A binder for this site on the DUF1257 domain-containing protein has to satisfy two kinds of chemistry at once. Exposed strand edges offer backbone groups for hydrogen bonding, while the helical surface between them mixes nonpolar side chains with polar amides. The starting minibinder pairs a strand with each edge and lays its helix against the target's. Every structure and binding effect described here is computed, and none is measured.

Target sequence: MDQNVFMQMMQDDRFEKGFTVDFDDKRLADNYYGVTVPKDQRDVDCTVRIDGKTQVGLVFKEDGKLEIRGDFWGTNMSLKTLSEQLGMLYQAYNFAYQLDAMNFMGQIEQTQDYIELTYTR

Starting binder sequence: VFVFVTFDADEDVEVEVEIVAKGKRRRFRFRNFSEALAMLLYLLREAEDDDDDDEIDNVTVKLKYKR

Predicted starting complex, target first:
């Protein structure tokens, strides 16, 4: 997962997101409701805001994998849900970007289980 | 609880691509994103390069998690 492509995807309002991302906030808090964050794990590439809170960080690894660090306590989103949405949105955006570049236009159907692009030209 | 998880989004989804050219439907299933995108771009490029071939006018891409 490329950080720059991910940033572009987050700015695309065609896709619904259950969270927001702060690309200028690169350090996790040291404590979340009694849970101490390991000091060597607080530096991240960006932070995810859930319900107006900064709860988790993202690290874009050199091998293209994504690392999620944080505590989901007290939020409306689980680790599973966040990881599923991050992967699905990123991939769907890459398809949409390429189809847009080839002058296709269409609709996006988005559910918890899938994203479907229906494009015509 | 503090969570530390690494995942590869390319490996977590199935992709179905359907293209339509003059009413003929072709459907492809892929086990990862990179193969699906590469195939779609190849097919779209081939259709545009052929002089009198049917141009692809409809594309459906469905991404879902592997079960």
């Amino acid at each position: 997962m490329d950080q720059n492509v991910f940033m572009q995807m987050m700015q695309d309002d065609r896709f619904e997101k259950g969270f927001t991302v702060d690309f200028d906030d690169k350090r996790l808090a040291d404590n979340y409701y009694g849970v101490t964050v390991p000091k060597d794990q607080r530096d991240v590439d960006c932070t995810v805001r859930i319900d107006g809170k900064t709860q988790v960080g993202l690290v874009f690894k050199e091998d293209g994998k994504l690392e999620i660090r944080g505590d989901f306590w007290g939020t409306n989103m689980s680790l599973k849900t966040l990881s599923e949405q991050l992967g699905m949105l990123y991939q769907a955006y890459n398809f949409a970007y390429q189809l847009d570049a080839m002058n296709f236009m269409g609709q996006i159907e988005q559910t918890q289980d899938y994203i479907e692009l229906t494009y015509t030209r | 609880v503090f969570v530390f998880v690494t995942f590869d989004a390319d490996e977590d989804v199935e992709v179905e691509v359907e293209i339509v050219a003059k009413g003929k439907r072709r459907r492809f299933r892929f086990r990862n994103f990179s193969e699906a995108l590469a195939m779609l771009l190849y097919l779209l490029r081939e259709a545009e390069d052929d002089d009198d071939d049917d141009e692809i006018d409809n594309v459906t891409v469905k991404l879902k998690y592997k079960r």

Round 1 applies D10E, F33Y and R67Y to the starting binder, the first working design, and predicted affinity is about the same. In the binder's helix, Tyr33 keeps the ring's contacts with target Gln91, Asn94 and Phe95 and adds a hydrogen bond to Asn94. Binder Tyr67 gives up a salt bridge to target Asp113, and loop position 10 stays peripheral. Gain and loss may cancel, and the mutations are not kept.

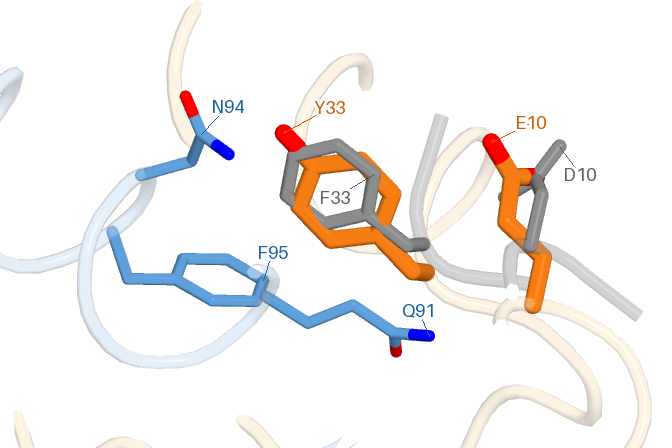
F33Y and D10E near target Gln91, Asn94 and Phe95, with old side chains in gray, new ones in orange and target residues in blue. In every panel, a dashed line is a polar contact in that particular model; the description keeps to bonds found in a majority of the models.

Round 2 tries V15T and L63Q, and predicted affinity is much lower. Binder strand residue Leu63 sits among target Met88, Gln91, Ala92 and Phe95. Glutamine loses Met88 and hydrogen bonds to Gln91 and the Ala92 backbone, while binder Thr15 still meets Phe95. Both mutations put polar groups beside an aromatic ring, and the new bonds probably fail to repay the cost of shedding water. Both are discarded.

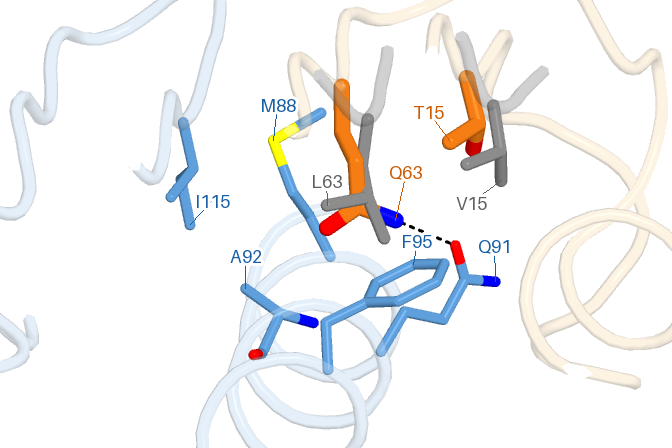
L63Q and V15T with target Met88, Gln91, Ala92, Phe95 and Ile115.

In round 3, V3N with E55R is computed to be favorable. Binder Asn3 retains the backbone hydrogen bond to target Gly70 but loses valine's contact with Leu79. In another binder loop, Arg55 replaces a salt bridge to target Arg121 with a nearby like charge. These contacts do not explain the gain. Both mutations enter the working design.

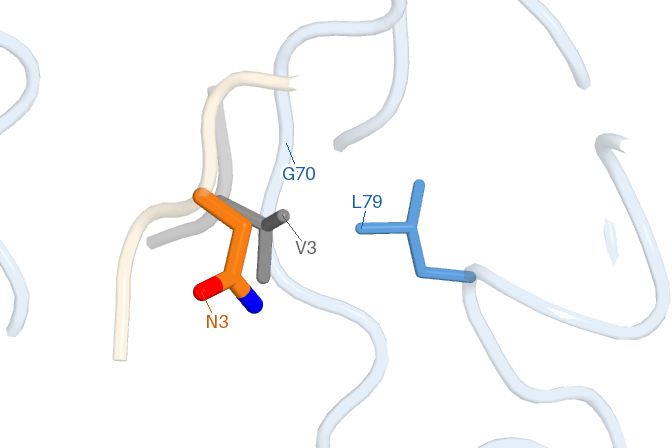
V3N beside target Gly70 and Leu79.

Round 4, D8T and N58R, leaves predicted affinity essentially unchanged. Binder loop residue Thr8 reaches target Lys65, where aspartate had no lasting contact, and strand residue Arg58 rests against target Thr120 as asparagine did. Neither adds a hydrogen bond or salt bridge, and neither is kept.

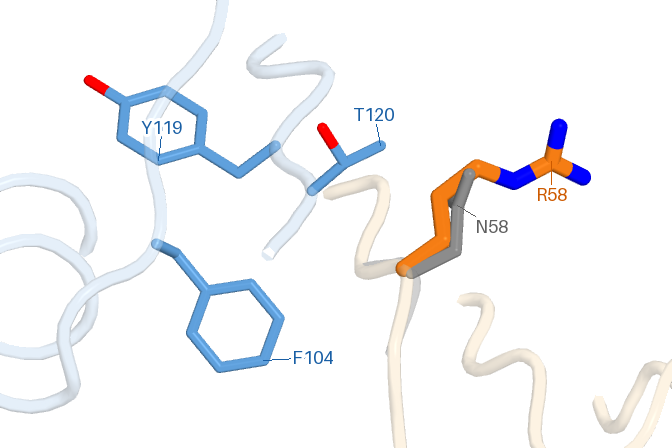
N58R near target Phe104, Tyr119 and Thr120.

Round 5 combines F2K, F7L, V13T and V61I, and the set is computed to be neutral. Binder Lys2 abandons the broad patch that Phe2 covers, including target Leu28, Val37 and Pro38. Binder Leu7 stays paired with target Leu66 and trades Ile68 for Leu86. Binder Thr13 exchanges target Met88 for a hydrogen bond to Gln91, and Ile61 repeats valine's contacts. Either the Phe2 ring is dispensable or the other changes compensate. The working design stands.

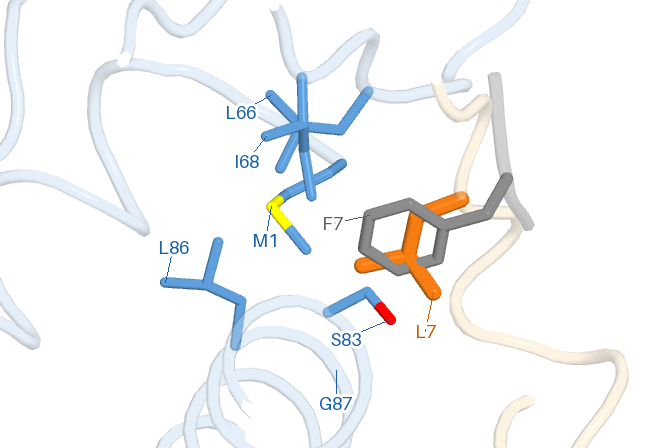
F7L among target Leu66, Ile68, Ser83 and Leu86.

Round 6 introduces F2W and I56T, and predicted affinity is lower. Binder Trp2 covers much the same patch as phenylalanine and hydrogen bonds to target Gln41. Binder Thr56 loses its loop's backbone hydrogen bond to target Arg121, and target Met88 slips away from binder Val13 and Leu63. The larger ring or the more polar loop could be responsible, and both are dropped.

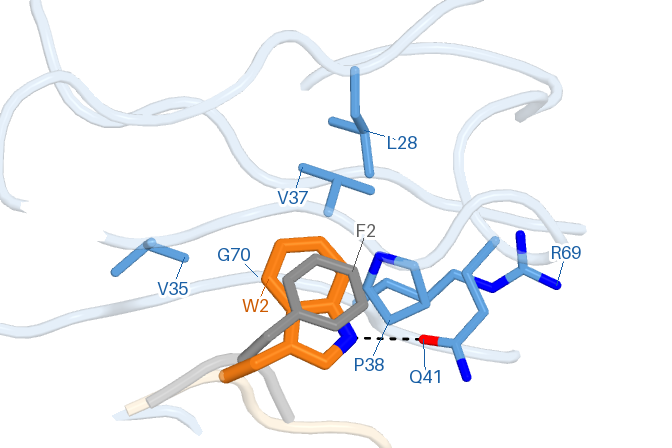
F2W with target Leu28, Val37, Pro38, Gln41 and Arg69.

Round 7 brings F4N, F33M, A36I and N58E, which together are computed to be unfavorable. Binder strand residue Asn4 gains hydrogen bonds to target Gln41 and Glu67, but Met33 lacks the ring's contact with target Asn94. Binder Ile36 and Glu58 keep their predecessors' partners, target Phe95 and Thr120. A flexible chain at 33 and extra bulk at 36 may spoil the fit between the helices, though no mutation is isolated. None is retained.

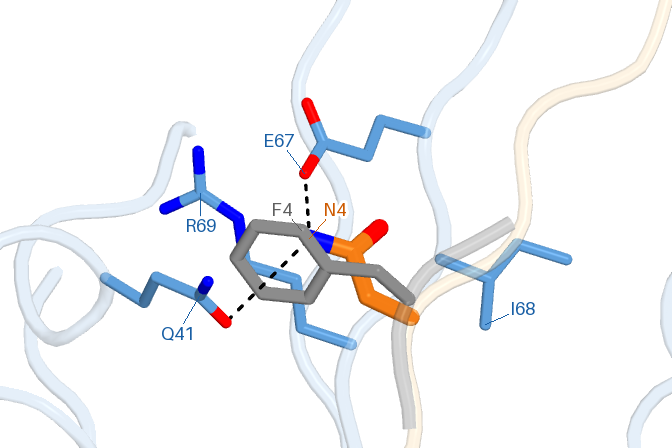
F4N beside target Gln41, Glu67, Ile68 and Arg69.

With F33R, L40P and I56L in round 8, predicted affinity is far lower. Binder Arg33 makes no lasting contact, vacating target Gln91, Asn94 and Phe95. Binder Pro40 still meets Phe95, but proline lacks the backbone NH that a helix needs. Binder Leu56 preserves the bond to target Arg121, so the helix mutations are the likelier cause. The set is discarded.

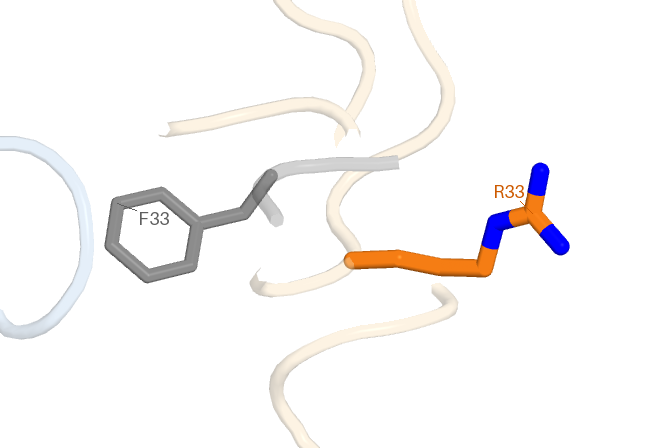
F33R with the old binder laid onto the new pose and no target residue near enough to draw.

Round 9 tests D12S, L41F and V59I, with little change in predicted affinity. On the binder's helix, Phe41 keeps target Gln98 and extends to Met102. Binder Ile59 holds target Phe104 and its backbone pairing with Tyr119 but loses Leu99, while loop residue Ser12 only grazes the surface. This region seems to tolerate larger nonpolar groups without rewarding them, and nothing carries forward.

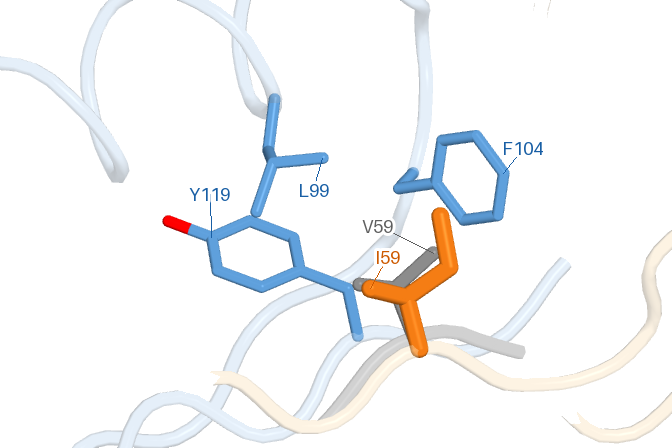
V59I with target Leu99, Phe104 and Tyr119.

In round 10, F2M, T6Y, A9L and D10Y are computed to be neutral. Binder Met2 retains only Val37 and Arg69 of its target patch. Binder Tyr6 adds contact with target Glu67 and a backbone bond to Leu66, whereas Leu9 loses the backbone bond to target Gln91. Neither Leu9 nor Tyr10 settles on the target, so their added bulk appears unused. The working design is unchanged.

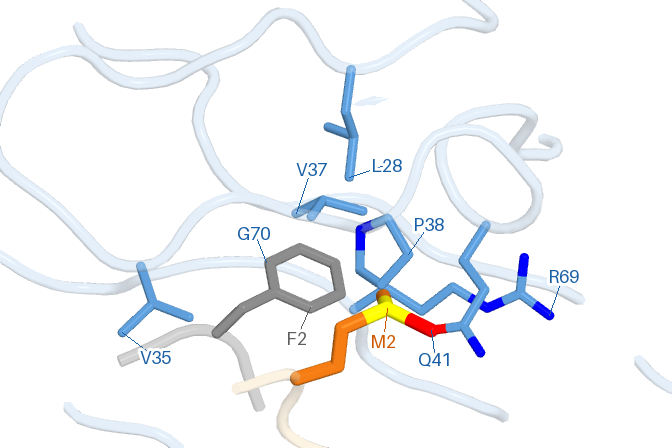
F2M near target Leu28, Val37, Pro38 and Arg69.

Round 11 pairs L40E with R55S and is computed to be strongly unfavorable. Binder Glu40 hydrogen bonds to target Gln98 but brings a carboxylate to the spot where leucine met Phe95. Binder Ser55 removes the like charge near target Arg121 and has no lasting partner. Partly burying a charge is the likely cost, although losing Arg55 may contribute. Both are dropped.

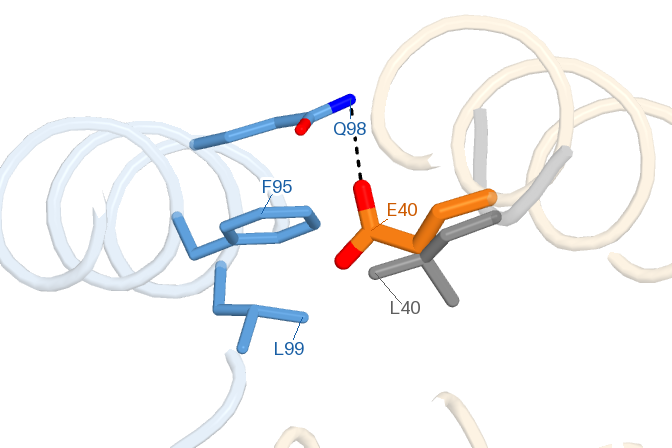
L40E beside target Phe95, Gln98 and Leu99.

Round 12 makes A9R, I56W, T60W and K64L, and predicted affinity is much lower. In the binder's loops, Arg9 and Trp56 lose backbone bonds to target Gln91 and Arg121, respectively, and neighboring Asp57 loses its pairing with Arg121. On the binder's strand, Trp60 gains a hydrogen bond to target Glu116 and Leu64 stays against target Tyr114. The bonds at 9 and 56 each disappear in neutral rounds too, so the wider loosening around Arg121 may matter more. None of these is kept.

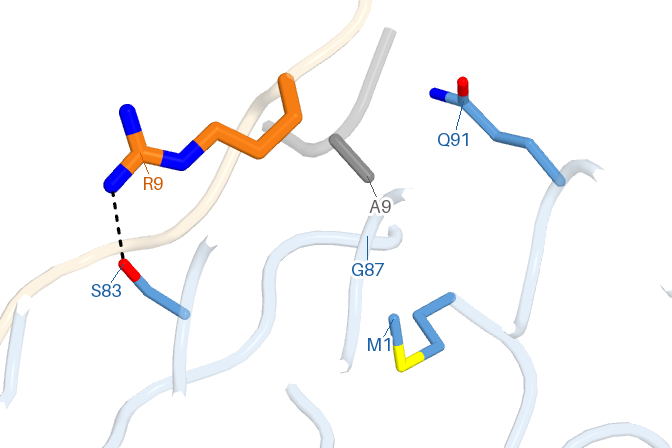
A9R near target Met1, Ser83, Gly87 and Gln91.

F2Y, A9G and K62N in round 13 leave predicted affinity about level. Binder Tyr2 covers less of the patch but hydrogen bonds to target Gln41, and Gly9 preserves the backbone bond to target Gln91, which needs no side chain. Binder Asn62 swaps lysine's contacts with target Tyr114 and Glu116 for a hydrogen bond to Glu116. The trades appear even and are not adopted.

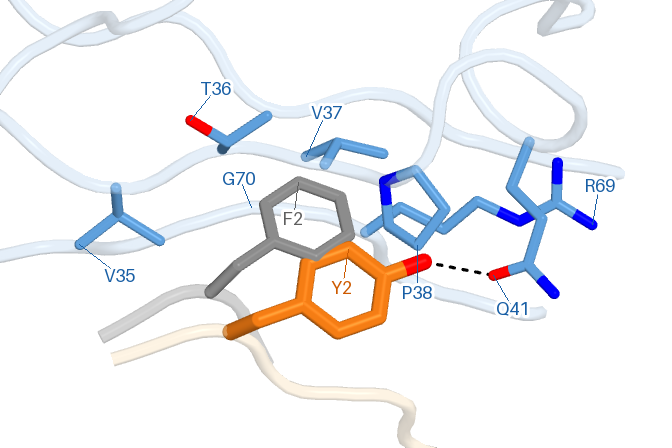
F2Y with target Val37, Pro38, Gln41 and Arg69.

Round 14 applies F2L, F4S and F7L, and predicted affinity is higher. Binder Leu2 keeps target Val37 and forms a backbone hydrogen bond to Gln41, while Ser4 keeps target Arg69 and releases Glu67. Binder Leu7 remains paired with target Leu66 but shifts from Ile68 and Ser83 to Leu86 and Gly87. Smaller side chains may let this strand seat more comfortably. F7L also appears in neutral round 5, so the credit stays with the combination, which joins the working design.

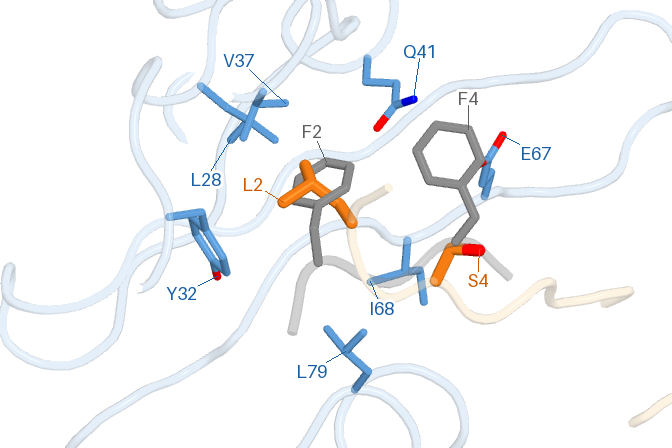
F2L and F4S with target Tyr32, Val37, Gln41 and Glu67.

Round 15 combines T6V, T60V, K62R and Y65P, and the set is computed to be favorable. Along the binder's last strand, Val60 adds target Thr118 to its Glu116 contact, Arg62 keeps target Tyr114 and gains a salt bridge to Glu116, and Pro65 touches target Met88 as well as Glu84. Binder Val6 stays against target Lys65. Valine suits strands, and the charge pair and nonpolar contacts plausibly help, though their shares are unknown. All four carry forward.

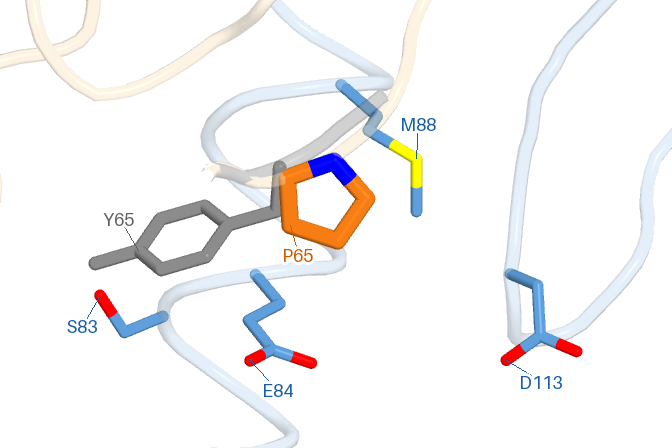
Y65P near target Ser83, Glu84, Met88 and Asp113.

After L2A and L44A in round 16, predicted affinity is lower. In the working design, Leu2 lies against target Tyr32, Val37 and Gly70 and bonds to Gln41, whereas alanine meets only Pro38. On the binder's helix, Ala44 keeps target Met102 but no longer reaches Phe104. A methyl group is probably too short at one or both sites, and the leucines stay.

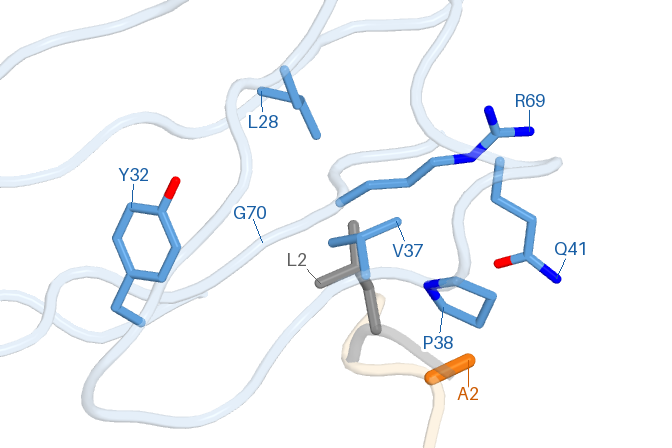
L2A among target Tyr32, Val37, Pro38, Gln41 and Gly70.

Round 17, with E48D, D57E and N58R, is computed to be neutral. Binder Asp48 maintains the helix's salt bridge to target Arg121 despite its shorter reach. Binder Glu57 keeps the backbone pairing with Arg121 but loses aspartate's salt bridge, and Arg58 makes firmer contact with target Thr120. One acidic partner may be enough for Arg121. The working design stands.

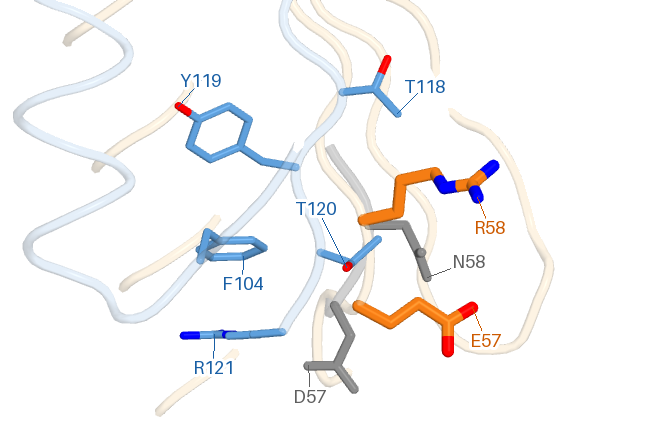
D57E and N58R near target Tyr119, Thr120 and Arg121.

Round 18 tries D10N, Y42R and N58R, and predicted affinity hardly moves. Binder position 10 still only brushes target Gln91, and helix position 42 has no lasting target contact in either form. Binder Arg58 again meets target Thr120 as Asp57 loses its salt bridge to target Arg121. These positions seem too peripheral to matter much, and the mutations are not kept.

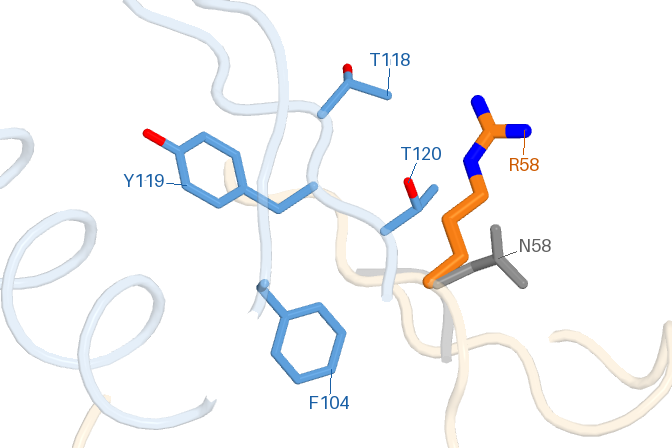
N58R with target Phe104, Thr118, Tyr119 and Thr120.

The best design overall comes from round 15 and carries F2L, V3N, F4S, T6V, F7L, E55R, T60V, K62R and Y65P. Its predicted affinity is much higher than that of the starting binder, and its interface is modelled with confidence.

Final binder sequence: VLNSVVLDADEDVEVEVEIVAKGKRRRFRFRNFSEALAMLLYLLREAEDDDDDDRIDNVVVRLKPKR

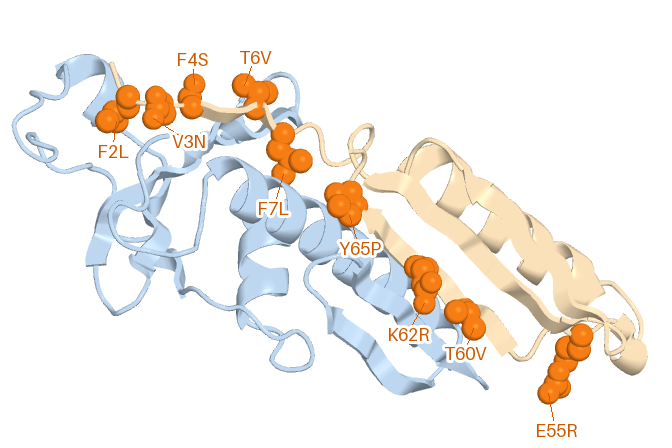
The final complex, with the target in pale blue, the binder in pale orange and side chains that differ from the start as orange spheres.

The predictions favor a binder that pairs with both target strand edges: binder positions 3, 5 and 7 with target Gly70, Ile68 and Leu66, and positions 57, 59, 61 and 63 with target Arg121, Tyr119, Leu117 and Ile115. Between the edges, they favor nonpolar cover for target Phe95 from binder Val15, Leu37, Leu40, Val61, Leu63 and an aromatic ring at 33, with Leu44 and Val59 reaching target Phe104. Near the binder's N terminus, leucines at 2 and 7 with serine at 4 are preferred to phenylalanines. At the rim, the favored combination has valines at 6 and 60, proline at 65, arginine at 62 facing target Glu116, and an acid at 48 facing target Arg121.

The predictions disfavor sets that put polar or charged groups around target Phe95, proline within the binder's helix, or alanine at 2 and 44, as well as those that replace binder Ile56. Because the mutations come in groups, each of these single-position preferences is an inference. Added side-chain hydrogen bonds repeatedly come without any gain in predicted affinity, so the modelled priority is to preserve backbone pairing and nonpolar fit.